Target, an alpha-1,6-glucosidase domain-containing protein from Maribacter litopenaei: MDWNLKNDNEGVYQYYKNLISLRKRHPAFSMSNAENVTKNLNFQIVEDGLISFTLENNANNDSWEEILIIYNAKKESYRYPLPDTHKLAVFKDDFDFDGSKIIKDYIDVPPISMLIAFKS

Starting nanobody binder, numbered sequentially: QVQLVESGGGLVQAGGSLRLSCAASGLDFDDYHMGWFRQAPGKEREFVAAILPNGNALYADSVKGRFTISRDNSKNTQYLQMNSLKPEDTAVYYCAAFDVQVDSDDSEPYYWGQGTQVTVSS

Backbone model:
Amino acid sequence: MDWNLKNDNEGVYQYYKNLISLRKRHPAFSMSNAENVTKNLNFQIVEDGLISFTLENNANNDSWEEILIIYNAKKESYRYPLPDTHKLAVFKDDFDFDGSKIIKDYIDVPPISMLIAFKS
Amino acid sequence: QVQLVESGGGLVQAGGSLRLSCAASGLDFDDYHMGWFRQAPGKEREFVAAILPNGNALYADSVKGRFTISRDNSKNTQYLQMNSLKPEDTAVYYCAAFDVQVDSDDSEPYYWGQGTQVTVSS
Repeated sequence: MDWNLKNDNEGVYQYYKNLISLRKRHPAFSMSNAENVTKNLNFQIVEDGLISFTLENNANNDSWEEILIIYNAKKESYRYPLPDTHKLAVFKDDFDFDGSKIIKDYIDVPPISMLIAFKS
Repeated sequence: QVQLVESGGGLVQAGGSLRLSCAASGLDFDDYHMGWFRQAPGKEREFVAAILPNGNALYADSVKGRFTISRDNSKNTQYLQMNSLKPEDTAVYYCAAFDVQVDSDDSEPYYWGQGTQVTVSS
């Protein structure tokens, strides 16, 4: 048994377990109806190395009114403007389903990472 | 060095319209989000709108559907079209430019204009 593989796999396992938990807690991430997706999903940025979009209108009866998702595949931090106060749900490897960290005005998205923020 | 100069503010009746302009110099639009913030007396500064380098716009909920941000690269100028103005829109409006990338040696994350007063009477 490779101890290095075990440690790396444990971190990956916890990350995916947290993503699954997020999806189970928040039906906005599980929309199965194309009409709901068209109505509630809004892409903000679609460019090489950076994608952002929102899930809006309490999508799929989610308790979160709006969810902002940002993928930064660039090698540098990207400063993303925030039009309203948001709470962080996912930042790097940290998950916070209660949203104890409040962000406003902007958020710096680290290189090669993703961020999920919400309004409730 | 970056300089931002606002114009177009003034007094307008509720329901009216104004167009704010911000002439920018010393920046490359690909490197900056351009935007507007506002500050009413006794309140904290708040985000109004931003236009990203790709041309997409973001709006605060309080102004969605009423305000439109745009830019004219040939004039190095951004605009904020404000329609259906309400007394609660009364504020000093600041043009802003903020780096799309963060440099840890840069202590100033935003460049700001001096502001232009918008007053909406009832």

All structures and effects here come from comparing computed models of the interface, not from measurement.

## Mutant 1

Problem: Would Y110Q in the binder's CDR3 tighten or loosen its grip?

Solution: Loosen it, by prediction. Tyr110 rests against target Tyr106, whereas the glutamine mutant has no reliable placement, suggesting that the aromatic contact matters. The starting design remains the template, the best design so far.

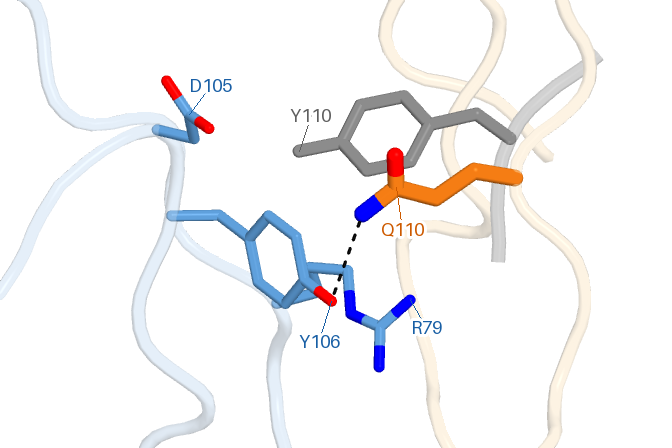
Y110Q, with the old side chain gray, the new one orange, and target Arg79, Asp105 and Tyr106 blue. Throughout, dashed lines are the polar contacts of just the one model drawn; a bond that most other predictions lack is treated as absent in the text.

## Mutant 2

Problem: Briefly, what is the expected effect of H33L with P109E?

Solution: They are expected to diminish binding. CDR1 His33 contacts target Tyr78 and Pro81 and hydrogen-bonds to the Arg79 backbone, which leucine's side chain cannot do. CDR3 Pro109 only grazes target Arg79. The mutant's pose is uncertain, and neither mutation can be blamed alone.

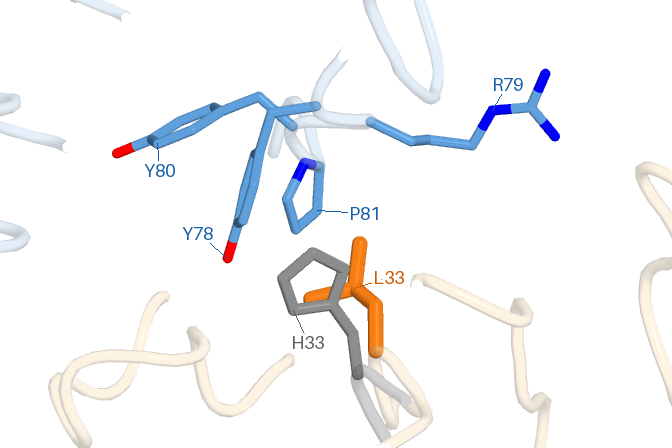
H33L overlaid on the template's pose, beside target Tyr78, Arg79, Tyr80 and Pro81.

## Mutant 3

Problem: Does V102A leave the target bound more firmly than the template does?

Solution: Yes, more firmly in the model. CDR3 Val102 touches target Arg79 and Asp108, while alanine keeps only Asp108. Losing a contact does not explain the gain, though branched valine may fit awkwardly. V102A joins the template.

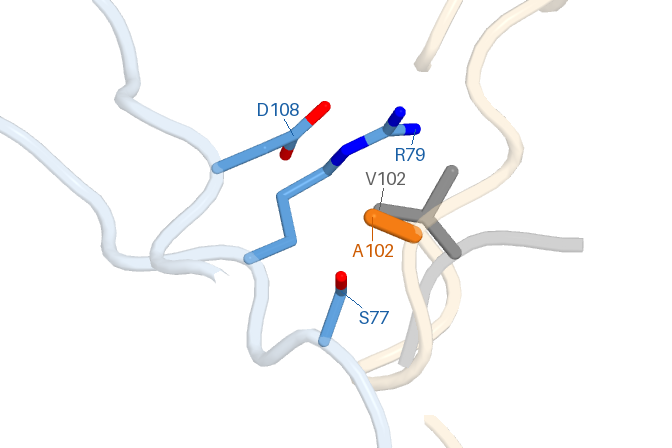
V102A beside target Ser77, Arg79 and Asp108.

## Mutant 4

Problem: A50E with Y59L would impair recognition of the target. True?

Solution: True, predicted recognition is severely impaired. In CDR2, Ala50 sits against target Pro81 and Tyr59 skims target Pro83. No dependable pose emerges. Glutamate may be too large and polar beside proline, but its effect is not isolated.

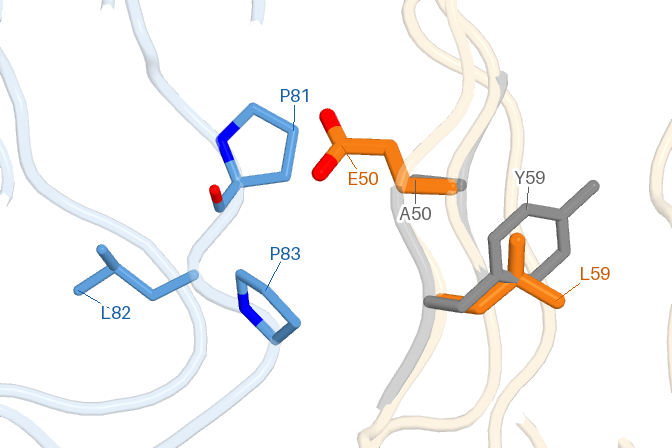
A50E and Y59L overlaid on the template's pose, near target Pro81, Leu82 and Pro83.

## Mutant 5

Problem: Does binding survive N56H with A102P intact?

Solution: Yes, and it is predicted to improve. CDR2 Asn56 makes only marginal contact in this template; histidine meets target Gln44 and Ile45 and hydrogen-bonds to the Gln44 backbone. Binder Pro102 keeps target Asp108 and adds Ser77 and Arg79, while framework Phe37 gains target Asp105. Either mutation could contribute, and both join the template.

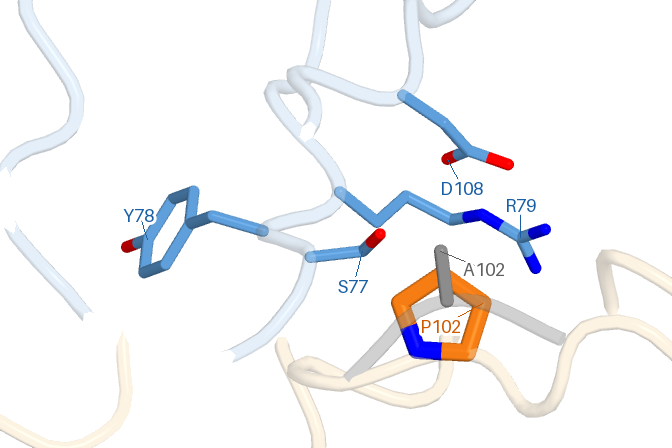
A102P beside target Ser77, Tyr78, Arg79 and Asp108.

## Mutant 6

Problem: What is the expected binding outcome of L58W?

Solution: Binding is expected to fall sharply. CDR2 Leu58 nestles against target Tyr80 and Pro81. With tryptophan the binder cannot be placed reliably, perhaps because the indole is too bulky for that space.

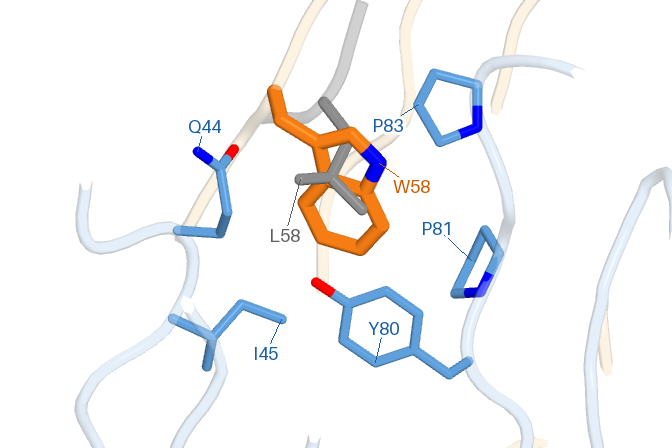
L58W among target Gln44, Ile45, Tyr80, Pro81 and Pro83.

## Mutant 7

Problem: Would P109Y tighten or loosen the grip on the target?

Solution: Loosen it, as modelled. In this template, Pro109 touches target Tyr106 and its backbone hydrogen-bonds to target Arg79. Tyrosine merely brushes Arg79, and framework Phe47 loses target Leu82. Proline may hold CDR3 in a suitable shape.

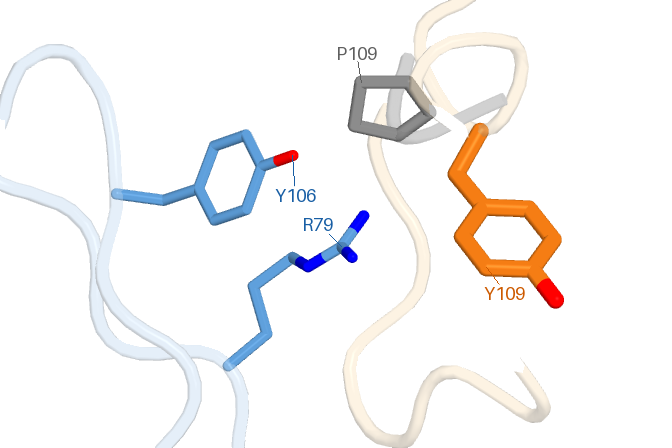
P109Y beside target Arg79 and Tyr106.

## Mutant 8

Problem: In short, how should H33D with D99Y affect binding?

Solution: They are expected to diminish it greatly. Aspartate removes the His33 ring that lies against target Tyr78 and Pro81, while tyrosine adds bulk where CDR3 Asp99 scarcely reaches target Arg79. The pose becomes uncertain, and either mutation could be responsible.

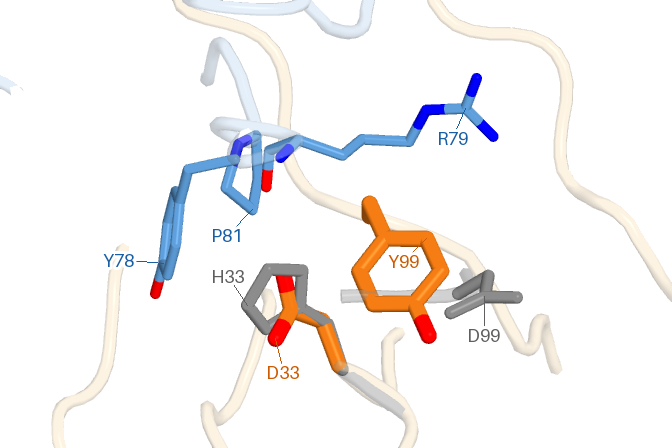
H33D and D99Y overlaid on the template's pose, near target Tyr78, Arg79 and Pro81.

## Mutant 9

Problem: With Y59F and P102S, is the target held more firmly than by the template?

Solution: No, less firmly by prediction. Binder position 59 skims target Pro83 with either ring. Binder Ser102 keeps target Arg79 and Asp108 but loses Ser77. This hints that proline fits better, although the pairing prevents a firm attribution.

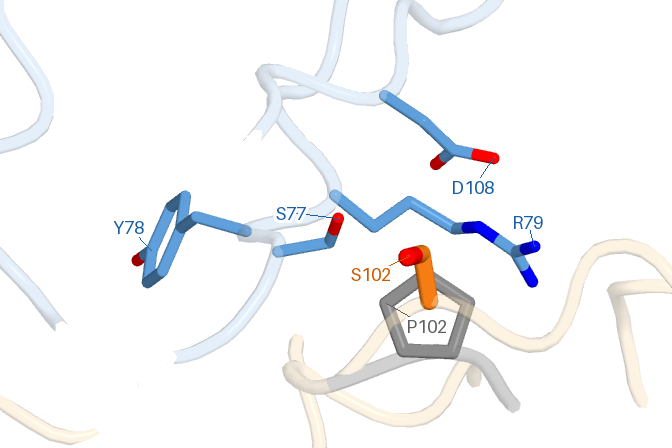
P102S beside target Ser77, Tyr78, Arg79 and Asp108.

## Mutant 10

Problem: L52P would impair recognition of the target. True?

Solution: True, computed recognition suffers badly. CDR2 Leu52 makes a hydrophobic contact with target Ile45, and the mutant has no trustworthy pose. Proline has less reach and may also distort the backbone.

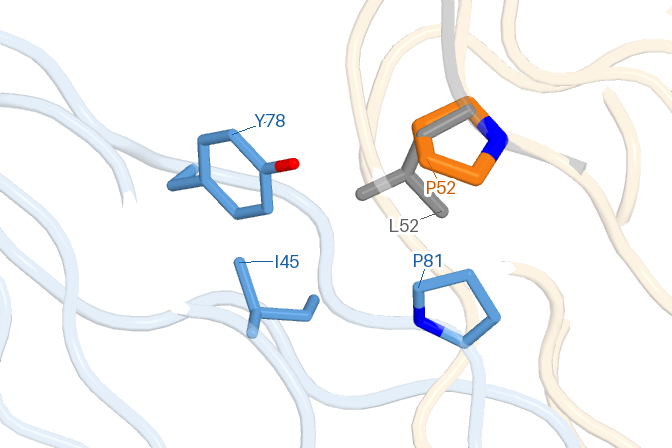
L52P overlaid on the template's pose, near target Ile45, Tyr78 and Pro81.

## Mutant 11

Problem: Does binding survive P109D intact?

Solution: No, it is predicted to weaken. Aspartate loses proline's hydrogen bond to target Arg79 and contact with Tyr106, and forms no salt bridge in return. Binder Pro102 also loses target Ser77. As with tyrosine, altered loop shape is a plausible cause.

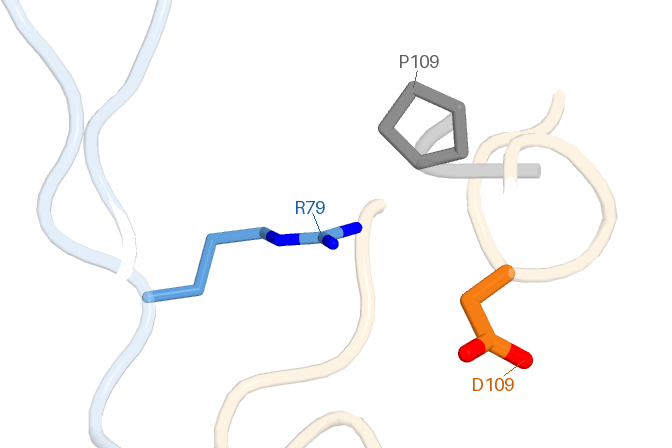
P109D near target Arg79, with the template overlaid on the mutant's pose.

## Mutant 12

Problem: What binding outcome is expected from V100M?

Solution: Much weaker binding is predicted. CDR3 position 100 keeps its backbone hydrogen bond to the backbone of target Arg79, but methionine loses valine's contact with target Tyr78. A compact side chain seems to suit that ring better than a long, flexible one.

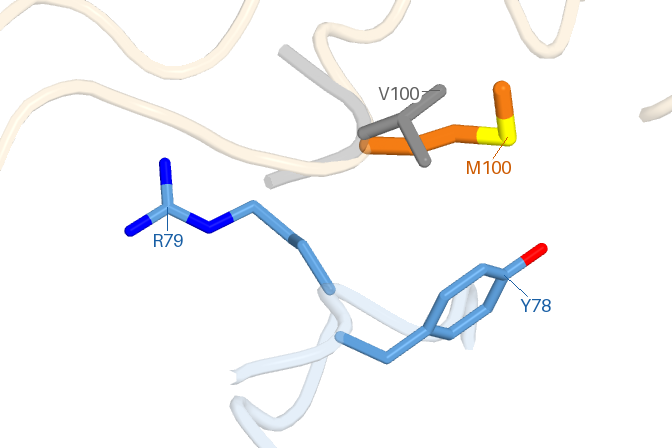
V100M beside target Tyr78 and Arg79.

## Mutant 13

Problem: Would Q101K tighten or loosen the grip?

Solution: Tighten it, by prediction. CDR3 Gln101 already touches target Glu76. Lysine keeps that contact and adds a salt bridge, the likely source of the gain. Binder Phe47 and Leu58 also pick up target Asp105 and Pro83, respectively. Q101K joins the template.

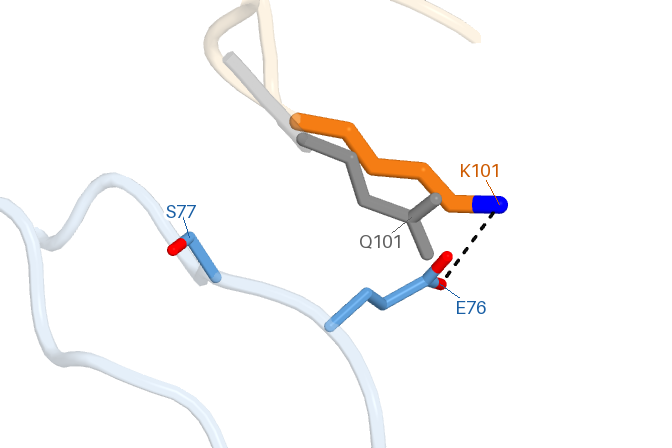
Q101K beside target Glu76 and Ser77.

## Mutant 14

Problem: What is the expected effect of H56N?

Solution: It is expected to diminish binding. Asparagine hydrogen-bonds to the backbone of target Gln44 but gives up histidine's contact with Ile45. Binder Leu58 trades target Pro83 for Gln44, and binder Phe47 loses target Asp105. This reversion isolates a benefit of His56, plausibly from its ring's broader surface.

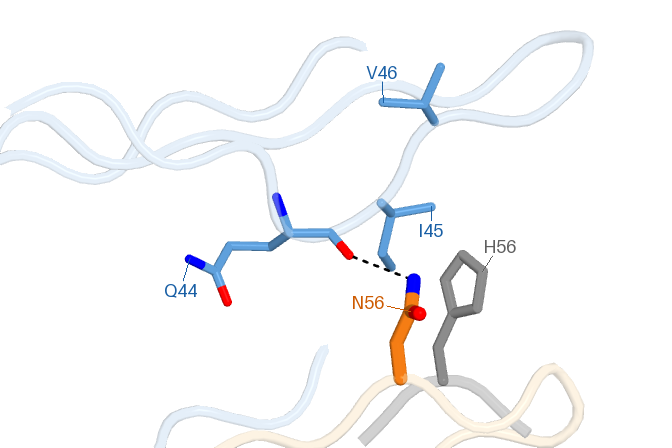
H56N beside target Gln44, Ile45 and Val46.

## Mutant 15

Problem: Do L52W and L58I leave the target bound more firmly than the template does?

Solution: No, less firmly in the model. Binder Trp52 adds contact with target Tyr80 and a hydrogen bond to Tyr78, while binder Ile58 trades target Tyr80 for Leu82. Framework Phe47 loses target Pro81 and Asp105. These mixed changes do not clearly explain the decline or single out either mutation.

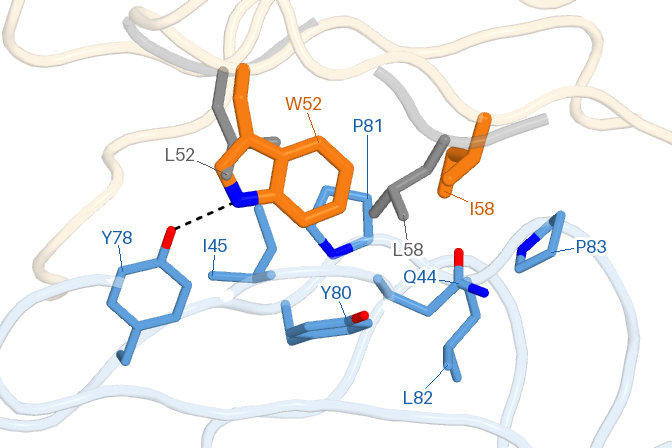
L52W and L58I near target Ile45, Tyr78, Tyr80, Pro81, Leu82 and Pro83.

## Mutant 16

Problem: F98A with K101R would impair recognition of the target. True?

Solution: Not true; predicted recognition improves. In CDR3, Phe98 lies against target Arg79 and Pro81, whereas alanine only grazes Arg79. Binder Arg101 touches target Glu76 without lysine's salt bridge. Binder Asn54 gains a hydrogen bond to the target's Gln44 backbone. Binder His33 now leans on target Arg79 but loses its hydrogen bond there and its Tyr78 contact. The contacts leave the gain unexplained. Both mutations join the template.

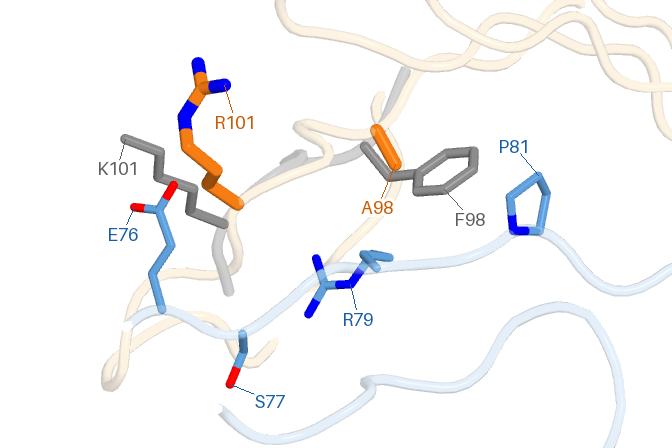
F98A and K101R near target Glu76, Ser77, Arg79 and Pro81.

## What the target wants

The best design carries N56H, F98A, Q101R and V102P, and is predicted to bind far better than the start.

Its sequence: QVQLVESGGGLVQAGGSLRLSCAASGLDFDDYHMGWFRQAPGKEREFVAAILPNGHALYADSVKGRFTISRDNSKNTQYLQMNSLKPEDTAVYYCAAADVRPDSDDSEPYYWGQGTQVTVSS

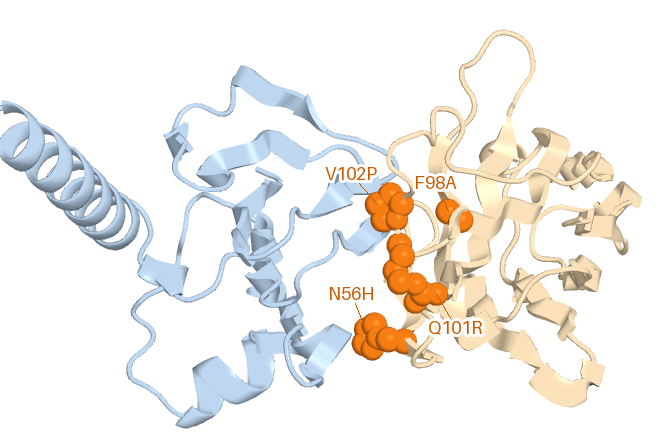
The final complex, target pale blue and binder pale orange, with side chains that differ from the start as orange spheres.

The predictions favor modestly sized nonpolar side chains around target Ile45 and Tyr78 through Pro83: binder Ala50, Leu52, Leu58 and Val100, supported by framework Phe47. They also favor binder His56 near target Gln44, binder Pro109 and Tyr110 against target Tyr106, and a positive residue at binder position 101 facing target Glu76. Alanine beats valine at binder position 102, while support for His33, Ala98 and Pro102 comes only from paired mutations.

The predictions argue most strongly against tryptophan at binder position 58, proline at 52, methionine at 100, and the pairs that put an acid at 33 or 50, near target Pro81. Close fit appears to matter more than added bulk or extra hydrogen bonds.